Side chain swaps in a minibinder against a STAS domain protein

A glutamate stood out on the helical face of the target, a STAS domain-containing protein from Sphingomonadales. It lay where both helices of a 65-residue minibinder could reach it, and it took part in packing, hydrogen bonding and salt bridges at once. All structures and outcomes here came from computer prediction, and none was checked by experiment.

Target sequence: MANLDLSPSPISEPEVEDRSLQLPVHGSTVTAEDLRVRMVLACDFDGALHIDASRVETVGQAVLQLLVAARAEAREAGHDFEIVNPSAAFVERVQACGLAEAVGLSEEEFPS

Starting binder: SRELRVVIRIFEEVMGLHAKNILRRIREEGLSEEEIEEALEEFVEVGKALWRYLVDRMERRLARQ

In silico complex, binder last:
């Protein structure tokens, strides 16, 4: 094993290895435009993209399709993509739209 | 270019999933004519936004190489 020392640095520049984005409570076409801009900027970081869906109460197709695209793009680039802390409302909408696999929600988050 | 081919592949995949969902709703939810029109308008708007997103991401990534 080549790199066994994983000591965290006590001093670091304000760099982001991962990009974490918070979905709004209501994911409309308007908020999807803001999310798109923020996701374009996330290209500057070669880390995992984490989408926090914990506060979602409603979400529409504009937002869902951006998430599907971001995951597909991450797979092409070999980067991780993850929906973190998805709310029950988010999960229900994703399942109702048949998009669970496409957005990368694990089967462990969808009890049969 | 290879990068553009990836953009096109992802665009096709994502829009295809969206179209399938609209067709499923028409068959299973009994959408009114007005609801179908709204879904198609959303499909177009999502498609334009998606294309811009994918191209902007590709261009920004290439500019950083």
């Amino acid at each position: 094993m080549a790199n066994l020392d994983l000591s965290p640095s006590p001093i670091s520049e304000p760099e982001v290895e991962d990009r974490s984005l918070q979905l709004p409570v209501h994911g409309s076409t308007v908020t999807a435009e803001d999310l798109r801009v923020r996701m374009v900027l996330a290209c500057d970081f070669d880390g995992a993209l984490h989408i926090d869906a914990s506060r979602v109460e409603t979400v529409g197709q504009a937002v869902l399709q951006l998430l599907v695209a971001a995951r597909a793009e991450a797979r092409e680039a070999g980067h991780d993509f993850e929906i973190v802390n998805p709310s029950a409302a988010f999960v229900e909408r994703v399942q109702a739209c048949g998009l669970a696999e496409a957005v990368g929600l694990s089967e462990e988050e969808f009890p049969s | 270019s290879r990068e553009l081919r990836v953009v096109i592949r992802i665009f096709e995949e994502v829009m295809g999933l969206h179209a399938k969902n609209i067709l499923r709703r028409i068959r299973e939810e009994g959408l009114s004519e007005e609801e179908i029109e709204e879904a198609l308008e959303e499909f177009v708007e999502v498609g334009k936004a998606l294309w811009r997103y994918l191209v902007d991401r590709m261009e920004r990534r290439l500019a950083r190489q």

In the starting model, the binder's first helix laid I10, V14 and L17 across a largely nonpolar patch that included target V68, A69, A72 and L99. Its second helix set Y53 among target R36, M39, V40 and L66, then offered arginines to target D44 and to that glutamate, E73. Each design was built on the current lead, initially this binder, and compared with it.

1. A49D and L54H together were strongly disfavored by the calculation. In the starting binder, A49 only grazed target R36, and L54 lay at the edge of target A69 and E73. The variant could not be placed reliably, so its contacts were unknown. Polar groups may have been costly to bury here, but neither swap could be blamed alone.

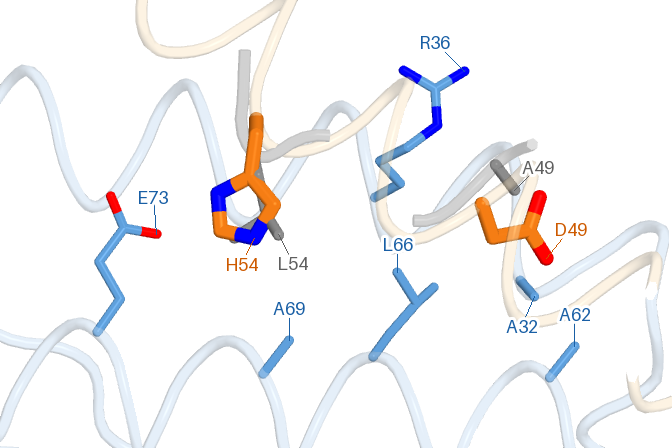
A49D and L54H, with old side chains in gray, new ones in orange and target residues, including R36, L66, A69 and E73, in blue. In every panel, a dashed line is a polar contact in that particular model; the discussion ignores those that don't recur across predictions.

2. Pairing I10L with Y53V was also heavily disfavored. Binder I10 had rested against target A69, A72 and E73, while Y53 spanned target R36, M39, V40, L66 and A69 and hydrogen bonded to E73. No trustworthy arrangement emerged for the variant. Valine probably could not fill the ring's space, though the altered branching at position 10 may also have mattered.

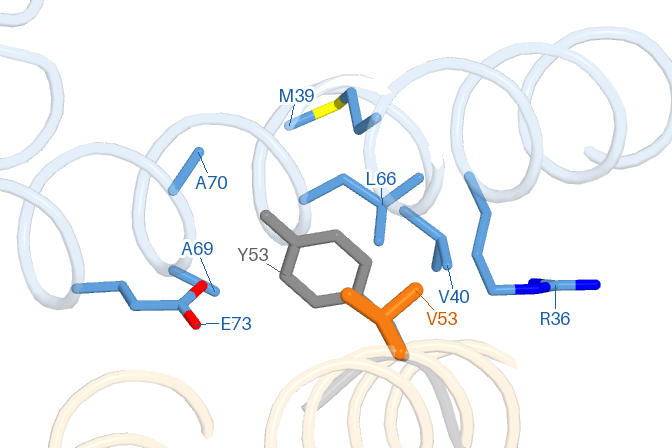
Y53V, overlaid on the earlier design's pose, with target R36, M39, V40, L66 and E73.

3. Y53R, made alone, was disfavored by a wide margin. The model again found no convincing placement. Arginine is long enough to reach where tyrosine did, but it would bring positive charge to a mostly hydrophobic patch beside target R36, a plausible reason for the loss.

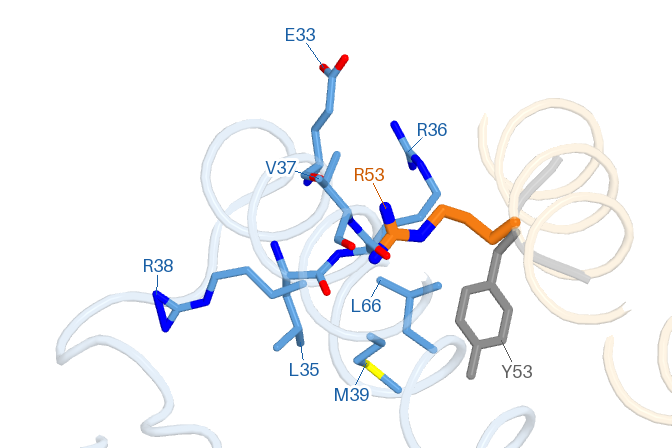
Y53R, superimposed on the earlier design's pose, near target E33, R36, M39 and L66.

4. With H18Y and N21L, the calculation strongly disfavored the design. Binder H18 had leaned on target Q61 and Q65, and N21 on target C97. The variant's position was too uncertain to read new contacts from. The larger tyrosine might have crowded the glutamines, but this pair did not separate the swaps.

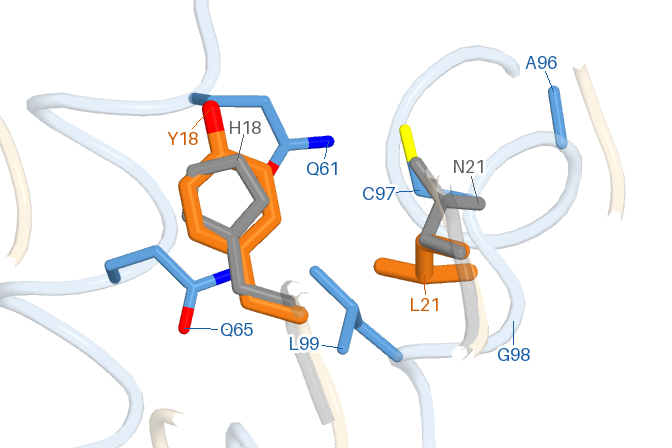
H18Y and N21L, laid onto the earlier design's pose, with target Q61, Q65, C97 and L99.

5. H18D plus E42D was sharply disfavored, leaving the starting binder as the current lead. Both original residues had touched target Q61, with H18 also reaching Q65, and the variant had no dependable pose. Short, charged aspartates may have covered this neutral polar surface poorly.

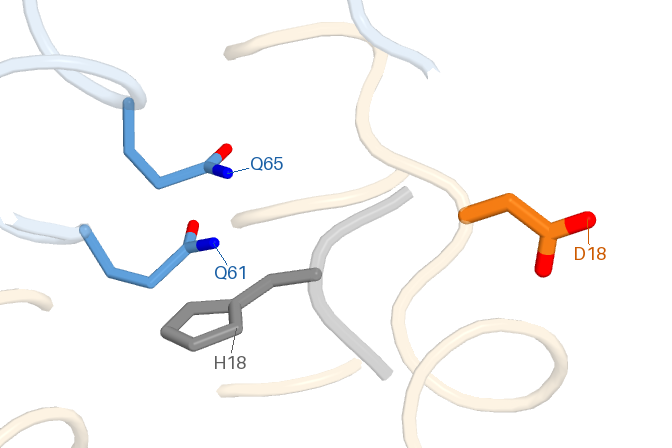
H18D, placed on the earlier design's pose, beside target Q61 and Q65.

6. A49I with R61K was strongly favored by the calculation, and both swaps were carried forward. Where alanine had hardly reached target R36, binder I49 packed against both R36 and L66. K61 did not keep the arginine's salt bridge to target E73 in this model. Elsewhere, binder R52 settled against target R36, while R57 gained a salt bridge to target D44 and moved its hydrogen bond from the backbone of M39 to that of C43. Filling a hydrophobic gap at position 49 seemed the likelier source of the gain, although neither swap was tested alone.

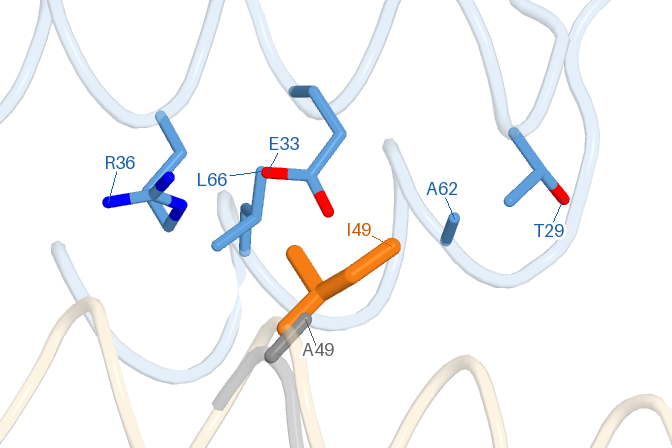
A49I with target T29, E33, R36, A62 and L66.

7. The combination of L17D and I49W was heavily disfavored. Binder L17 had packed against target L99, whereas aspartate found no lasting partner. W49 kept target R36 and L66 and added A32 and A62, but binder Y53 lost target A69 and R57 lost its bridge to target D44. Charge beside a hydrophobic patch, an oversized ring, or both could have outweighed the added packing.

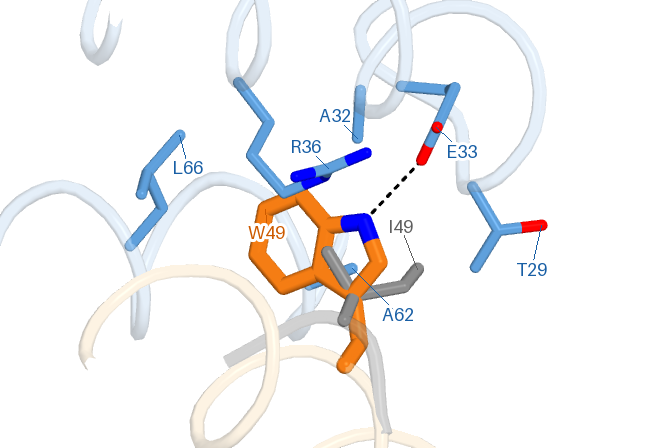
I49W among target A32, R36, A62 and L66.

8. R9K was neither favored nor disfavored, and the current lead stayed. The binder's arginine had formed a salt bridge with target E76, which lysine only brushed. Binder R57 also lost its hydrogen bond to the target's C43 backbone. Exposed salt bridges compete with water, which may explain why the one at position 9 counted for little.

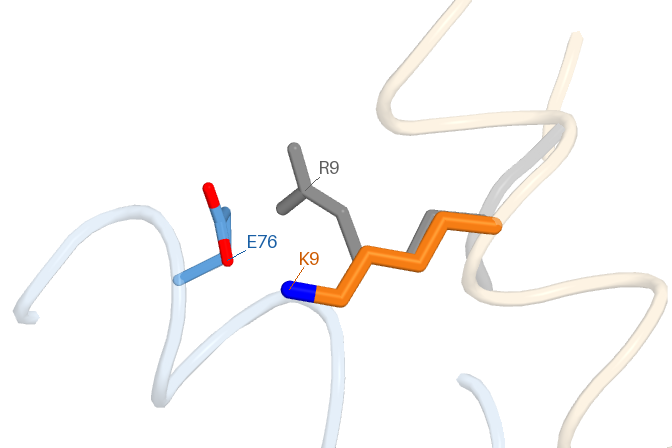
R9K next to target E76.

9. L50V was favored by the calculation and became part of the current lead. Leucine had skimmed target Q65, L66 and A69, while the smaller valine packed properly against Q65. Binder N21 gained a hydrogen bond to the backbone of target C97, and L54 came to rest on target E73, although Y53 lost target A69 and R57 its bond to target C43. Trimming this side chain may have let the helices seat more comfortably.

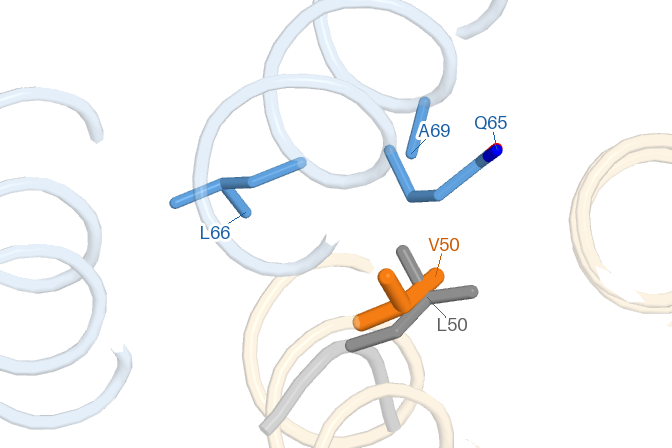
L50V facing target Q65, L66 and A69.

10. On its own, L54H was disfavored. The binder's leucine had packed on target E73, and histidine met target A69 instead. Binder Y53 gained a hydrogen bond to E73, while I10 lost touch with A69. A polar ring probably suited this spot less than leucine did, so it may also have contributed to the loss in design 1.

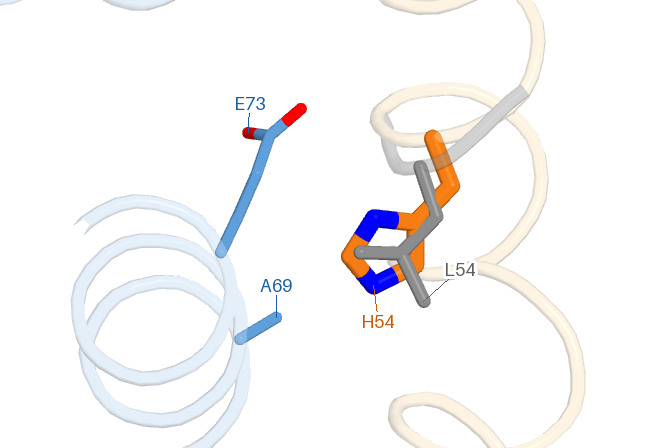
L54H beside target A69 and E73.

11. E13W and K61H left the result about level, and neither was kept. Binder E13 had no stable contact, but tryptophan reached target V68, A72 and A102. Histidine gave up the salt bridge that K61 made with target E73 in the current lead, and binder I10 lost target A69. A gain and a loss may have cancelled, or both swaps may have mattered little.

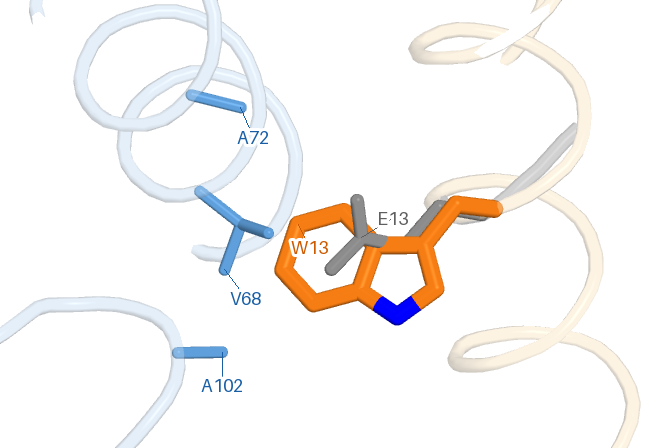
E13W with target V68, A72 and A102.

12. For R57M, the calculation showed no real preference, so arginine stayed. Methionine preserved the packing against target V40, C43 and E73 without the salt bridges to D44 and E73. Binder D56 meanwhile paired with target R36. The arginine's long nonpolar stem may have been its most useful part, though the new ion pair could have compensated.

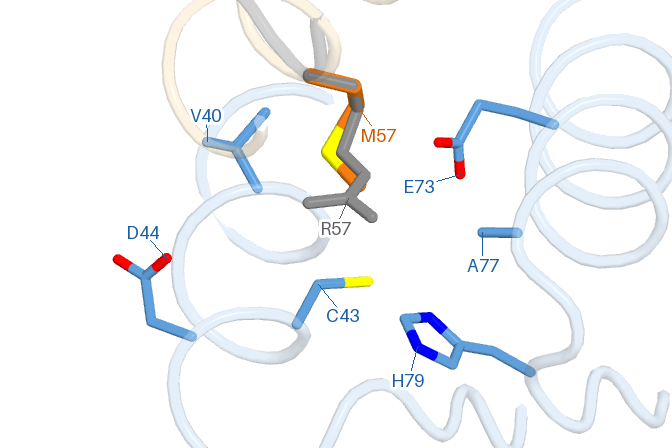
R57M near target V40, C43, D44 and E73.

13. N21L together with R52K made little difference and was not retained. Binder L21 still touched target C97 but could not hydrogen bond to its backbone. K52, like the arginine, bridged to target E33 and packed on R36, although its charge lay close to that of R36. Tolerance of N21L here pointed toward H18Y as the trouble in design 4, with the caution that the surrounding sequence differed.

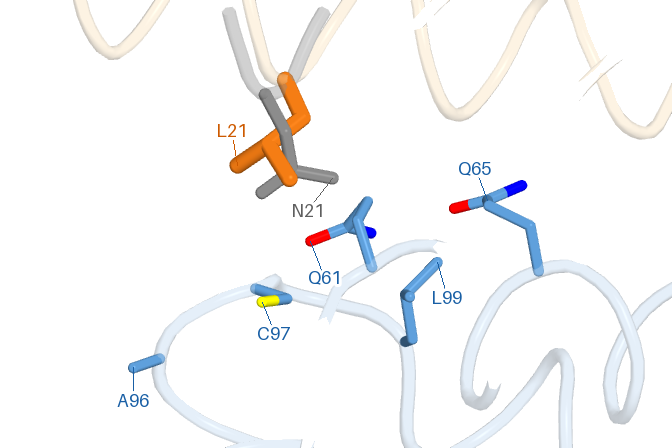
N21L with target A96, C97 and L99.

14. The charge reversal R64D came out about even, and the current lead was unchanged. Binder R64 had a salt bridge with target D44, whereas aspartate made no persistent contact, and binder D56 picked up a bridge to target R36. Helix ends often fray, so an ion pair this near the terminus may have been worth little.

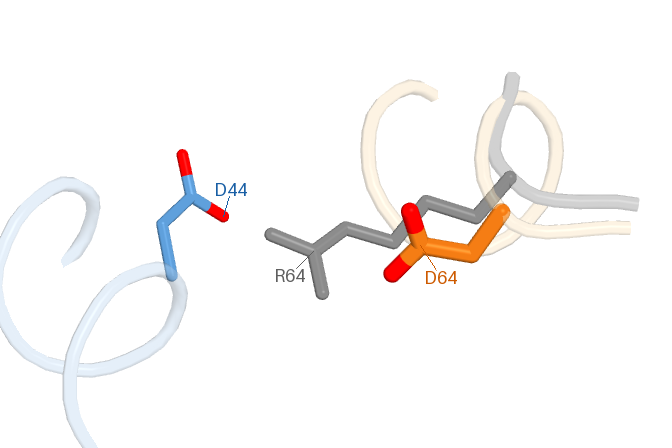
R64D and target D44.

15. E42H drew no preference from the calculation and was left behind. The binder's glutamate only grazed target Q61 in the current lead, while histidine hydrogen bonded to target T29. The new bond may simply have replaced similar ones with water.

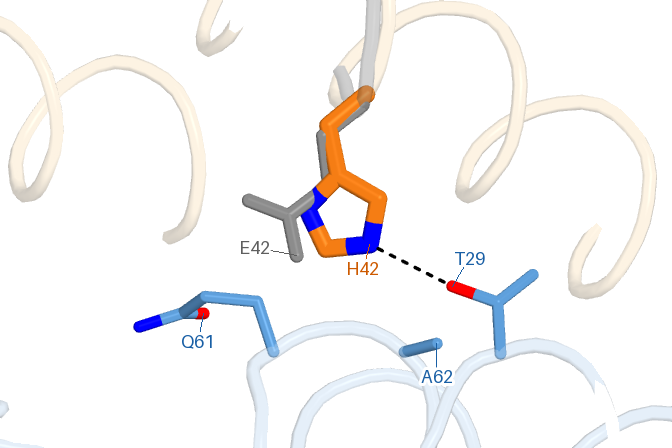
E42H near target T29, Q61 and A62.

16. R9M combined with R52S was effectively neutral, so both arginines remained. Binder M9 lay against target E76 and S52 against target R36, but the salt bridges to E76 and E33 were gone. As in design 8, these charge pairs appeared dispensable.

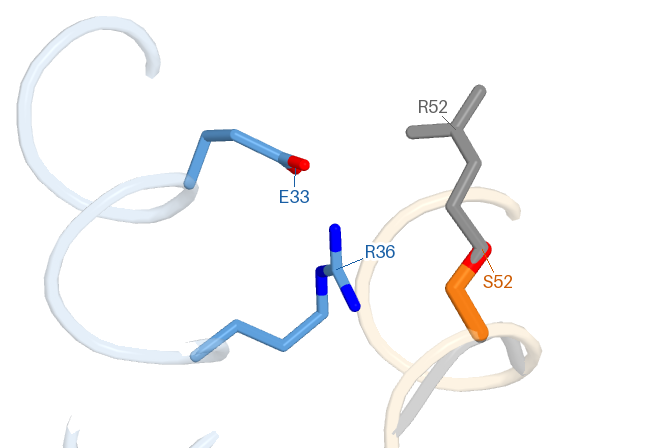
R52S beside target E33 and R36.

17. R9H likewise tied with the current lead and was not adopted. Histidine lost the salt bridge to target E76 and formed nothing stable in its place. With lysine, methionine and histidine all tolerated, binder position 9 seemed to contribute little to predicted binding.

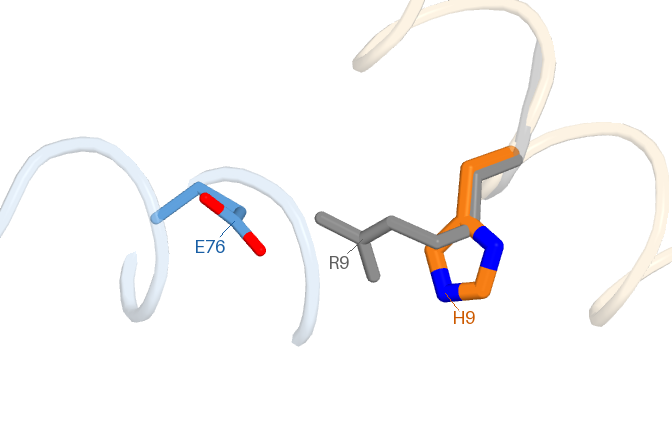
R9H with target E76.

18. L17V was disfavored by the calculation. The binder's leucine had packed on target L99, but valine only just reached Q65, L99 and A102. Along the same helix, I10 traded target A69 for E76 and V14 lost target Q65, while on the other, V50 gained target A69. Valine is hydrophobic too, so the position appeared to need length as well, consistent with the loss in design 7, which carried L17D.

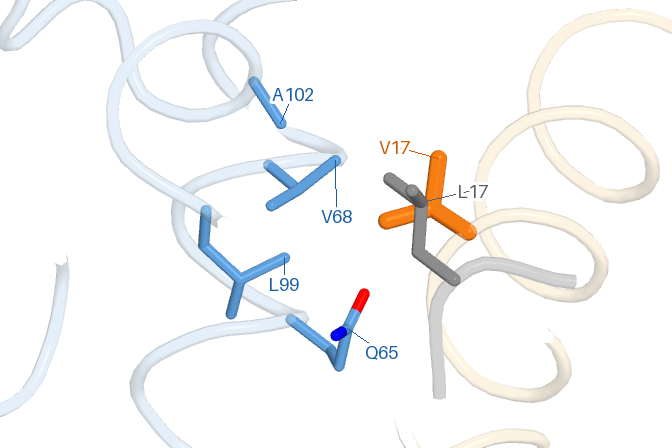
L17V among target Q65, V68, L99 and A102.

19. With Y53Q, the design was disfavored. The binder's tyrosine had covered target R36, M39, V40, L66 and A70, of which glutamine kept only R36 and L66. Binder R60 also lost packing on target D44, and K61 its bridge to target E73, although D56 gained one to target R36. Every design that replaced Y53 fared worse, suggesting that the broad ring was hard to substitute.

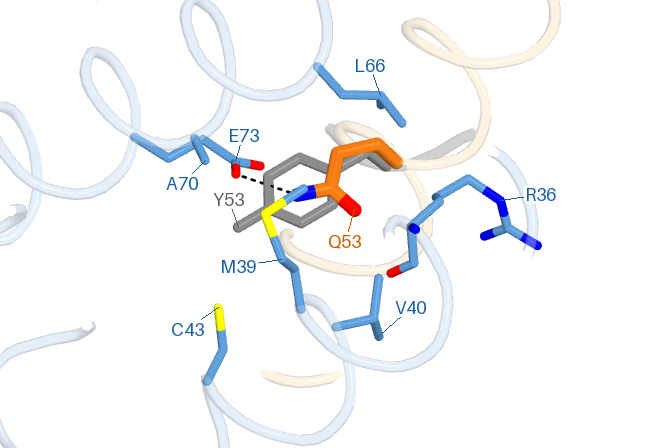
Y53Q with target R36, M39, V40, L66 and A70.

The best of the series was design 9, carrying A49I, L50V and R61K. The calculation strongly favored it over the starting binder, and its interface was predicted with confidence.

Final binder: SRELRVVIRIFEEVMGLHAKNILRRIREEGLSEEEIEEALEEFVEVGKIVWRYLVDRMERKLARQ

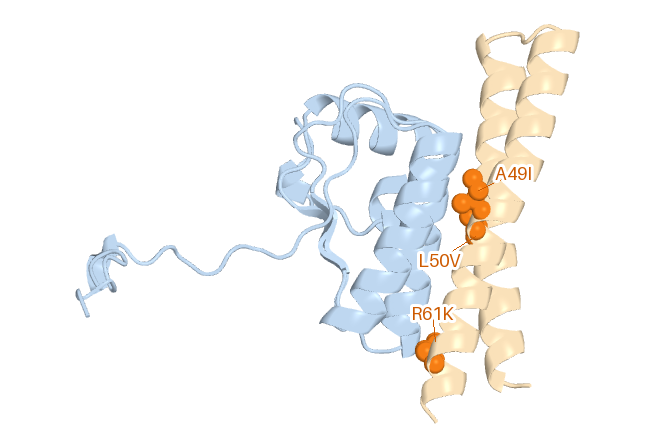
The final complex, with the target in pale blue, the binder in pale orange and the side chains from A49I, L50V and R61K as orange spheres.

Against this target, the predictions favored well-fitted nonpolar side chains on both binder helices. The clearest preferences were tyrosine at 53 over target R36, M39, V40 and L66, leucine at 17 to reach target L99, compact valine at 50 against target Q65, and leucine over histidine at 54. Isoleucine at 49, against target R36 and L66, belonged to the most favored pair of swaps. Binder I10 and H18 looked worth keeping, though they were changed only alongside other residues, and the contacts made by V14 and V46 went untested.

The predictions disfavored shortening binder residues 17 or 53, and designs that put charge at 17, 49 or 53 fared very poorly. They were largely indifferent to the swaps tried on later leads at 9, 13, 21, 42, 52, 57 and 64, and to histidine at 61. Salt bridges around the edge could often be given up, and extra contacts did not reliably help. Fit in the hydrophobic middle of the interface appeared to matter most for predicted binding.